# Reshaping a minibinder against an Arthrobacter DUF488 family protein

The target was a DUF488 family protein from Arthrobacter, possibly a single domain of it, and the binder was a 64-residue helical miniprotein.

Target sequence: MAGIGGVTPSQLRLQRIYAEPDGGFRVLVDRLWPRGMSKARAELDEWFKDAAPSTELREWFGHRPERWEGFTRRYLQELENNDAVVDFAAQCAGRPETVLLFGARNEQENEAVVLRDYLLGRNLT

Starting design: DPNELTEEEREIMKEVPEQYEAFLRLKKKFPGLSGRKAYNFANDMLQEGESAWDKVYEIVRKAQ

Computed backbone of the complex, before any changes:
């Protein structure tokens, strides 16, 4: 099936917020403001905290690799119950490209990866 | 003062009440801790939970 709200893979990109800005509609998806980051440096178009993992889940995960699979499962459940995600997906579908920004050092195992895949209809099973 | 937060940084922290509360708690418990350090440690504490608190406490204790 198509992604939520009709969003396509070409409309979503991941980037670590500490990397050089390089275009797109820039959205920080972390709940916490990234360490050492200023608004001038971040060049955000939006700070979308409402879909970030719950405080309890974030603290339990603690970026521990052995907990990645459990984190993914629990975060997907949180996303399925979050009405703000539906509205966000529709907004992304209306733009040429949205860049989902995150602070985590591990670029493969972080909340933004799960959110992107959820928005694209991946990992729903 | 390079050790204190700008007004922008303070307003940013208020957007996440738990992050701001952690910052204030650190400043209250450790009055000599610079705003910059309290800001950074508050982030670490919330990302890693209670174990980060022990790390922050030891760092500040050694600096006194």
């Amino acid at each position: 099936m198509a992604g939520i709200g009709g969003v396509t893979p070409s409309q979503l990109r991941l980037q670590r917020i500490y990397a050089e800005p390089d275009g797109g509609f820039r959205v920080l998806v972390d709940r916490l403001w990234p360490r050492g980051m200023s608004k001038a440096r971040a060049e955000l178009d939006e700070w979308f905290k409402d879909a970030a993992p719950s405080t309890e889940l974030r603290e339990w995960f603690g970026h521990r690799p052995e907990r990645w699979e459990g984190f993914t499962r629990r975060y997907l459940q949180e996303l399925e119950n979050n009405d703000a995600v539906v509205d966000f997906a529709a907004q992304c579908a209306g733009r040429p490209e949205t860049v989902l920004l995150f602070g985590a050092r591990n670029e493969q195992e972080n909340e933004a990866v799960v959110l992107r895949d959820y928005l694209l209809g991946r990992n729903l099973t | 003062d390079p050790n204190e937060l700008t007004e922008e940084e303070r307003e940013i922290m208020k957007e996440v009440p738990e992050q701001y509360e952690a910052f204030l708690r650190l400043k209250k418990k450790f009055p000599g801790l610079s705003g910059r350090k309290a800001y950074n440690f508050a982030n670490d504490m919330l990302q890693e939970g209670e174990s980060a608190w022990d790390k922050v406490y030891e760092i500040v204790r050694k600096a006194q």

All structures and binding outcomes here were computed, not measured.

The starting design lay across a target loop running from Arg31 to Arg35. From the binder's first helix, Glu8, Ile12 and Glu15 met target Trp33, Lys39, Trp47 and Lys49, with Val16 following in a loop. Glu18 and Gln19 of the second helix faced target Arg31, Leu32 and Trp33. The third helix brought Asn40, Asn43, Asp44, Leu46 and Gln47 along the stretch from target Leu32 to Arg35. Each variant was built on the best design so far, the current lead, and compared with it.

## 1. Gln19 to Ile

Gln19 to Ile lowered the predicted affinity. The glutamine had rested against target Leu32 and hydrogen-bonded to the backbone of target Trp33. The variant could not be placed reliably, but a shorter, branched side chain with no amide was probably a poor fit here.

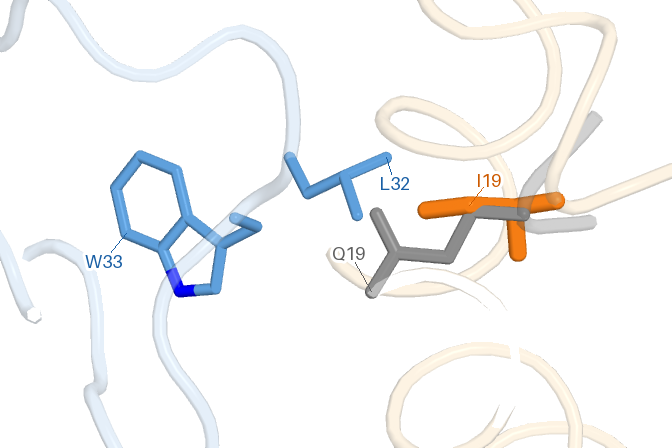
Gln19 to Ile near target Leu32 and Trp33, with the old side chain gray, the new one orange and target residues blue. Here and below, any dashes link polar atoms that lie close in one sampled model; only those that persist from model to model count as bonds in the text.

## 2. Leu46 to Gly

When Leu46 to Gly was modeled, the complex was destabilized and its arrangement became uncertain. The leucine had made hydrophobic contact with target Leu32. Glycine removed that surface and may also have loosened the third helix.

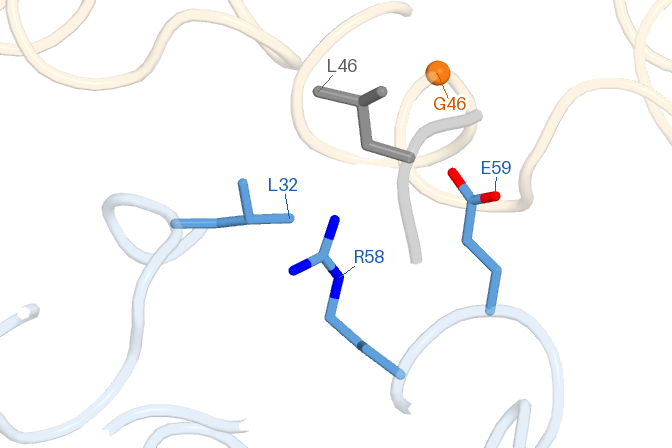
Leu46 to Gly, overlaid on the earlier pose, with target Leu32, Arg58 and Glu59.

## 3. Asn43 to Ser

Predicted binding for the Asn43 to Ser variant seemed weaker than for the current lead. Asparagine had hydrogen-bonded to the backbone of target Trp33 and leaned on target Arg35. No dependable pose emerged with serine, which was perhaps too short to reach the loop.

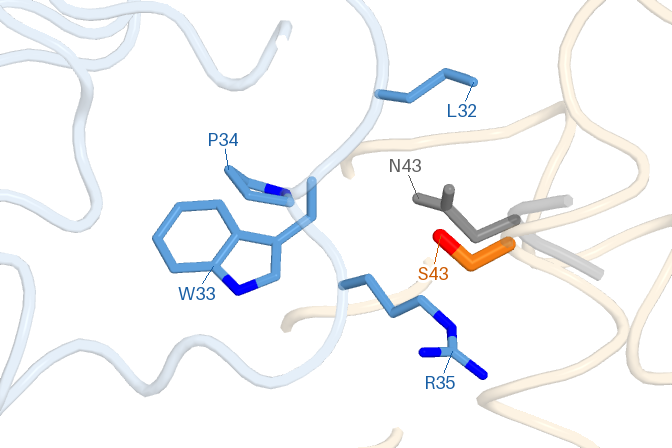
Asn43 to Ser, overlaid on the earlier pose, with target Leu32, Trp33, Pro34 and Arg35.

## 4. Glu8 to Gln

For Glu8 to Gln, the computed verdict was weakened binding, with no trustworthy placement. The glutamate had lain against target Lys39 and hydrogen-bonded to its backbone. Glutamine has nearly the same shape, so the loss of negative charge beside a lysine was the likeliest cause.

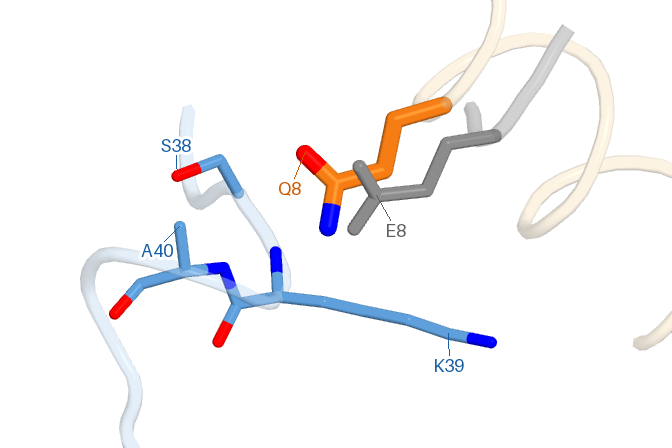
Glu8 to Gln beside target Ser38, Lys39 and Ala40.

## 5. Glu18 to Asp

With Glu18 to Asp, the expected affinity fell. The glutamate had formed a salt bridge with target Arg31. Aspartate kept the charge but was a methylene shorter, which suggested that reach mattered, although the variant's pose was too uncertain to confirm it.

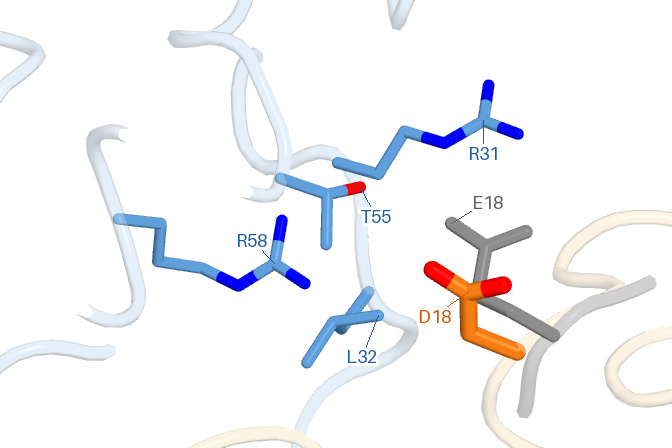
Glu18 to Asp, overlaid on the earlier pose, with target Arg31, Leu32, Thr55 and Arg58.

## 6. Val16 to Trp

Modeling Val16 to Trp gave a less stable complex with no well-defined pose. The valine had nestled against target Arg31 and Trp47, and an indole was plausibly too bulky for that space.

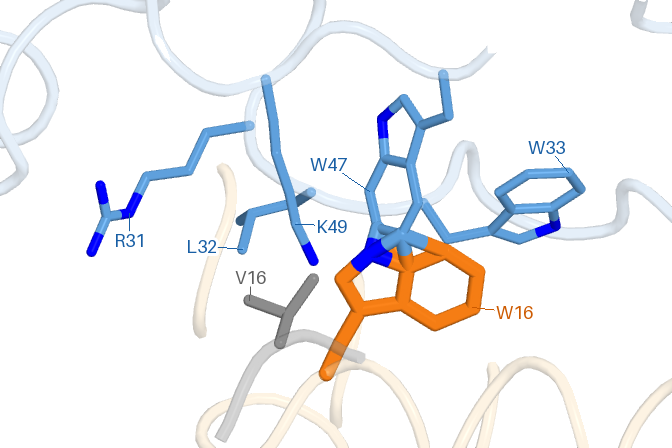
Val16 to Trp among target Arg31, Leu32, Trp33, Trp47 and Lys49.

## 7. Val16 to Glu

The Val16 to Glu variant was predicted to bind less strongly than the current lead, again without a reliable placement. Despite nearby target Arg31 and Lys49, a carboxylate did not replace valine's nonpolar contact with target Trp47. Both results pointed to a site suited to something compact and hydrophobic.

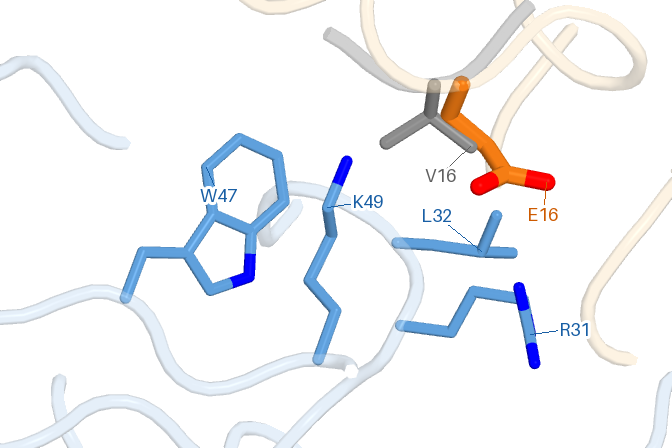
Val16 to Glu among target Arg31, Leu32, Trp47 and Lys49.

## 8. Asp44 to Asn

The computed call on Asp44 to Asn was weaker binding, and the docking became uncertain. Aspartate, on the third helix, had formed a salt bridge with target Arg35. An amide of similar size cannot make that ion pair, which implicated the charge. All the original residues remained in place.

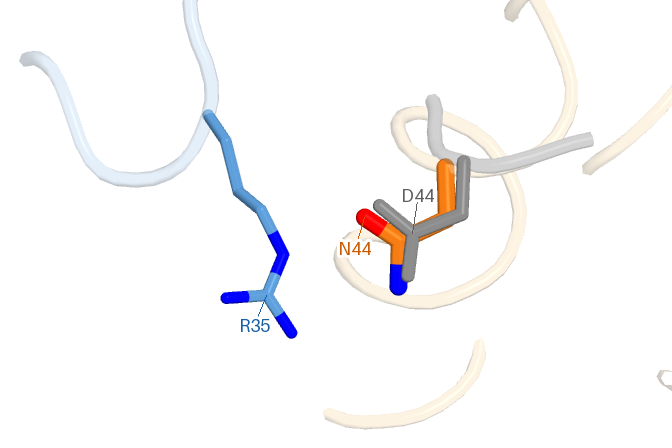
Asp44 to Asn, overlaid on the earlier pose, with target Arg35.

## 9. Asn43 to Tyr

Asn43 to Tyr greatly improved the predicted affinity. The asparagine's hydrogen bond to target Trp33 disappeared in this model, but the ring spread across target Leu32, Trp33, Pro34 and Arg35. Broad coverage of the loop seemed worth more than a small polar contact, consistent with the serine result. This variant became the current lead.

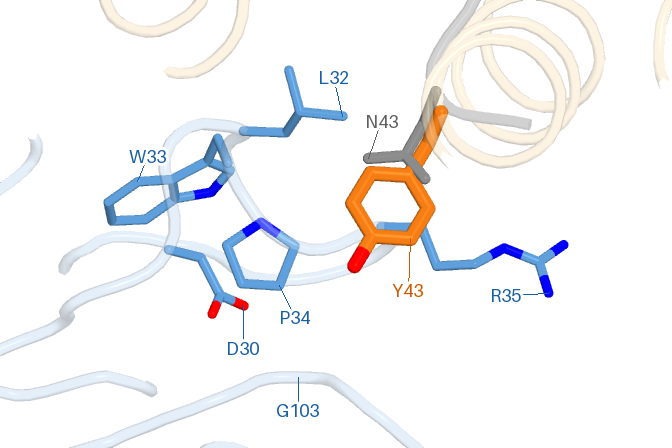
Asn43 to Tyr with target Asp30, Leu32, Trp33, Pro34, Arg35 and Gly103.

## 10. Tyr43 to Phe

When Tyr43 to Phe was modeled, the stability of the complex was essentially unaffected. Phenylalanine covered the same target residues, suggesting that the ring, more than the hydroxyl, supplied the benefit. Nearby, binder Tyr39 and Asn40 gained hydrogen bonds to the target loop, while Glu15 lost its backbone bond to target Lys49. Tyrosine was kept.

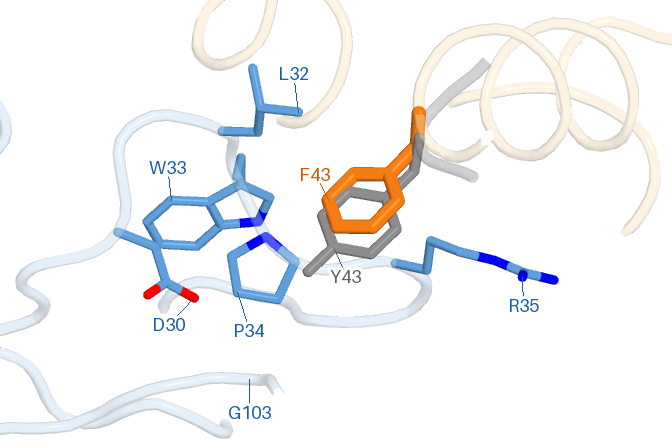
Tyr43 to Phe with target Asp30, Leu32, Trp33, Pro34, Arg35 and Gly103.

## 11. Ile12 to Gly

Modeled binding for the Ile12 to Gly variant appeared weaker than for the current lead. Isoleucine had fitted against target Trp33, Lys39 and Trp47, which glycine only grazed. Binder Glu15 gained a salt bridge to target Lys39, and binder Tyr39 a hydrogen bond to the target Trp33 backbone, but these apparently could not replace the hydrophobic filling. Isoleucine stayed.

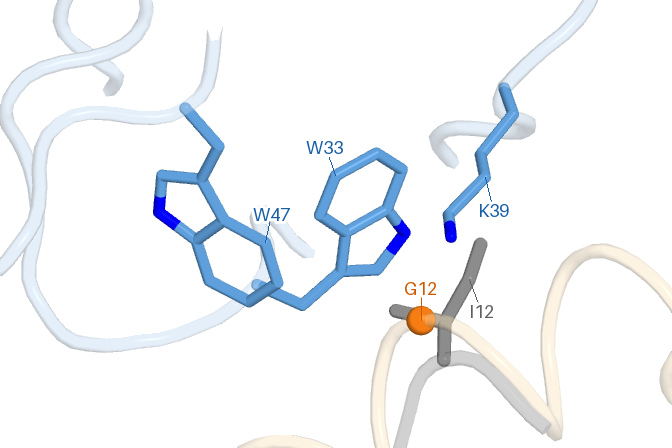
Ile12 to Gly with target Trp33, Lys39 and Trp47.

## 12. Glu15 to Pro

For Glu15 to Pro, the prediction was about unchanged. Proline, late in the first helix, still touched target Trp47 but gave up the salt bridge and backbone hydrogen bond to target Lys49, which Val16 now contacted. Binder Glu8 also left target Lys39, and Ile12 left target Trp47. The contacts did not explain why these losses cost so little. Glu15 was retained.

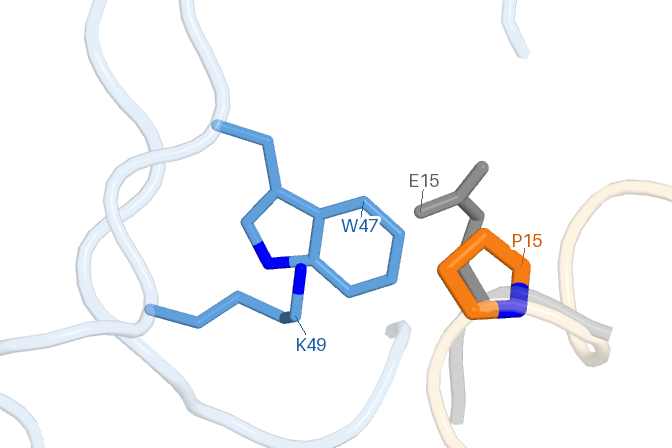
Glu15 to Pro with target Trp47 and Lys49.

## 13. Pro17 to Val

Pro17 to Val sharply reduced the predicted affinity and left no credible pose. The proline had only brushed target Arg31, so direct contact hardly accounted for this. It may instead have shaped the start of the second helix, positioning Val16 and Glu18 on either side. It was kept.

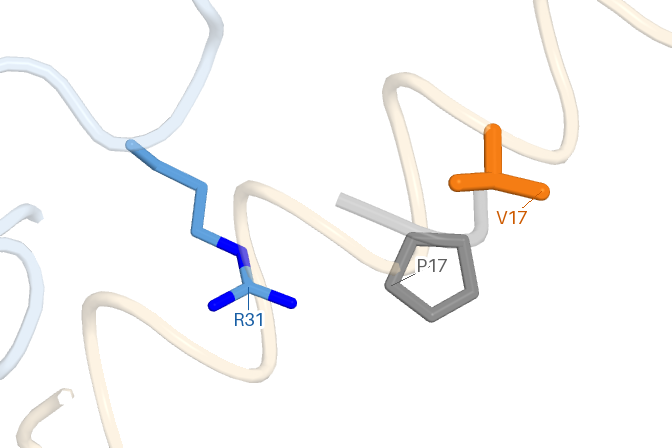
Pro17 to Val, overlaid on the earlier pose, with target Arg31.

## 14. Gln47 to Glu

With Gln47 to Glu, the modeled complex was stabilized. In the current lead, the glutamine had touched target Leu32 and hydrogen-bonded to target His63. Glutamate kept the Leu32 contact and formed a salt bridge with target Arg58, the probable source of the gain. Among other shifts, binder Asn40 now hydrogen-bonded to target Arg35, while Glu15 and Gln19 lost hydrogen bonds to the target. The substitution was carried forward alongside Tyr43.

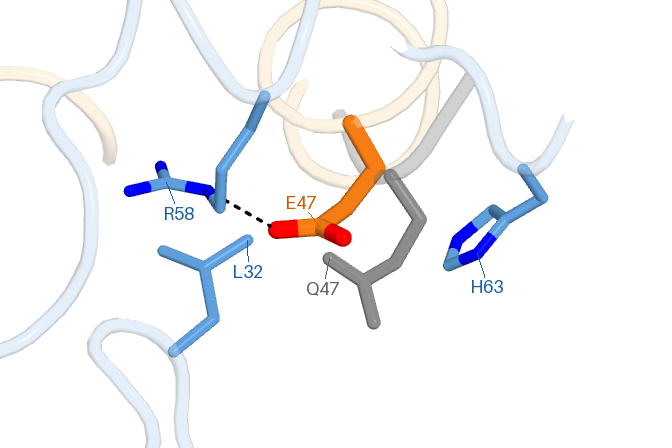
Gln47 to Glu with target Leu32, Arg58 and His63.

## 15. Leu24 to Lys

Predicted binding for the Leu24 to Lys variant was roughly level with the current lead. Neither side chain at this second-helix position made lasting contact with the target, which probably explained the indifference. Leucine stayed.

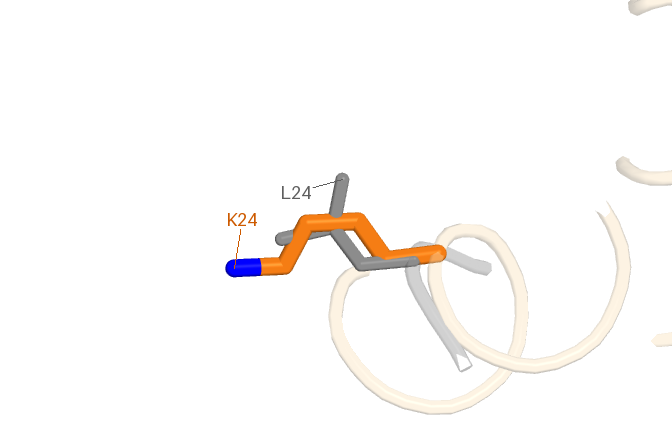
Leu24 to Lys, with no target residue near enough to be drawn.

## 16. Glu48 to Ser

The computed verdict on Glu48 to Ser was improved binding. The glutamate, in the loop after the third helix, had just skimmed target Glu59, whereas serine settled against target Gly62. Removing a like charge and some bulk plausibly let this end sit closer, and the backbone of binder Leu46 gained a hydrogen bond to target Arg58. Binder Leu46 and Glu47 drew away from target Leu32, and Glu15 lost its salt bridge. This variant became the current lead.

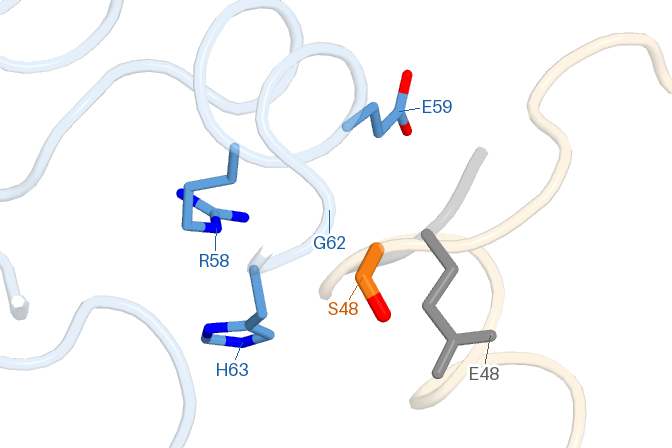
Glu48 to Ser with target Arg58, Glu59, Gly62 and His63.

## 17. Gln19 to Phe

Gln19 to Phe compromised the predicted affinity. Glutamine had still rested on target Leu32, but the ring scarcely reached it. Binder Leu46 regained that contact, while Asn40, Tyr43 and Leu46 lost hydrogen bonds to target Arg35, Trp33 and Arg58, respectively. As with isoleucine, a stiffer hydrophobic group seemed to fit less well than the slender, polar glutamine, which was retained.

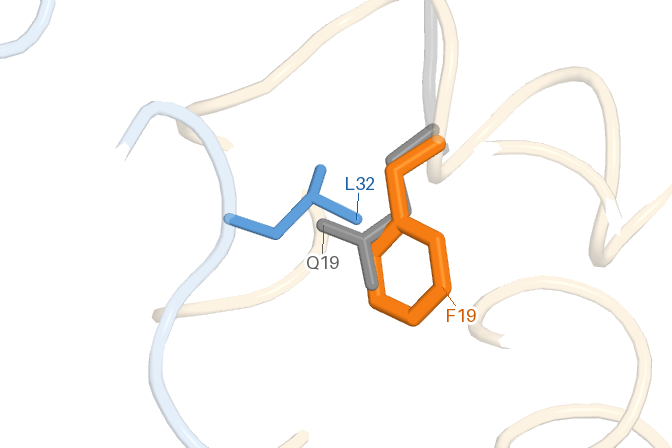
Gln19 to Phe beside target Leu32.

## 18. Asp44 to Trp

When Asp44 to Trp was modeled, the complex was strongly destabilized. The salt bridge to target Arg35 vanished, and tryptophan found no stable partner. Binder Asn40 and Tyr43 lost their hydrogen bonds and Ser48 left target Gly62, although Gln19 and Tyr39 gained bonds to the target loop's backbone. Together with the asparagine result, this argued for keeping an acid here.

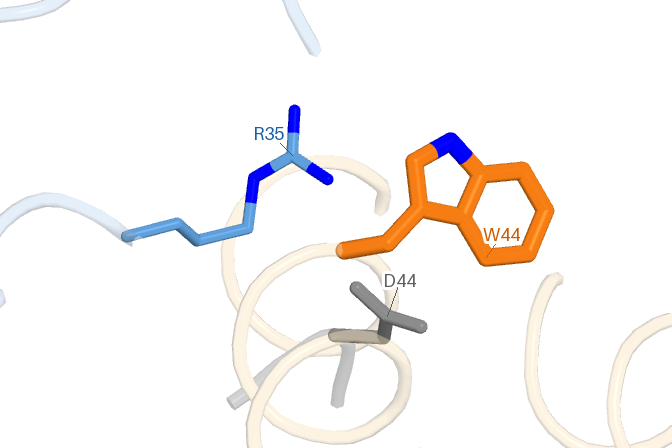
Asp44 to Trp beside target Arg35.

## What the target wants from a binder

The best design carried Asn43 to Tyr, Gln47 to Glu and Glu48 to Ser. It was predicted to bind far better than the starting design, with a confidently modeled interface.

Final design: DPNELTEEEREIMKEVPEQYEAFLRLKKKFPGLSGRKAYNFAYDMLESGESAWDKVYEIVRKAQ

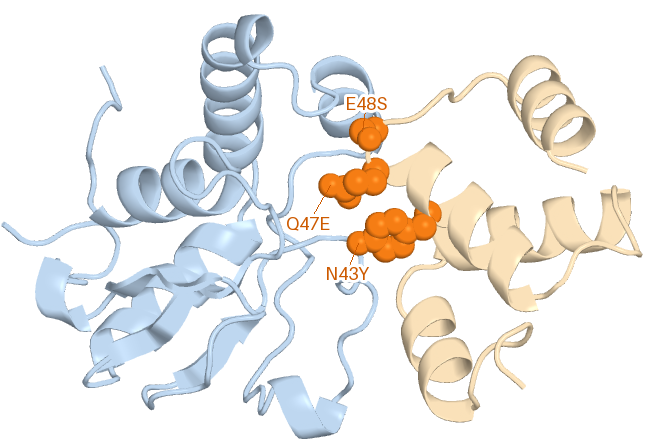
The whole final complex, with the target pale blue, the binder pale orange and side chains that differ from the start as orange spheres.

The predictions favored an aromatic ring at binder position 43, either tyrosine or phenylalanine, laid over the target loop from Leu32 to Arg35. They also favored hydrophobic filling near target Trp33 and Trp47, supplied by binder Ile12 and a compact Val16. Around these contacts, acids faced the target's basic residues: binder Glu8 by Lys39, Glu18 by Arg31, Asp44 by Arg35 and Glu47 by Arg58. At binder position 48, near target Glu59 and Gly62, small, neutral serine was preferred to an acid.

Binder Pro17, Gln19 and Leu46 were best left alone, while positions 15 and 24 tolerated the substitutions tried. The predictions argued against neutralizing Glu8 or Asp44, shortening Glu18, shrinking position 43, putting glycine at 12 or 46, and adding bulky rings at 16, 19 or 44.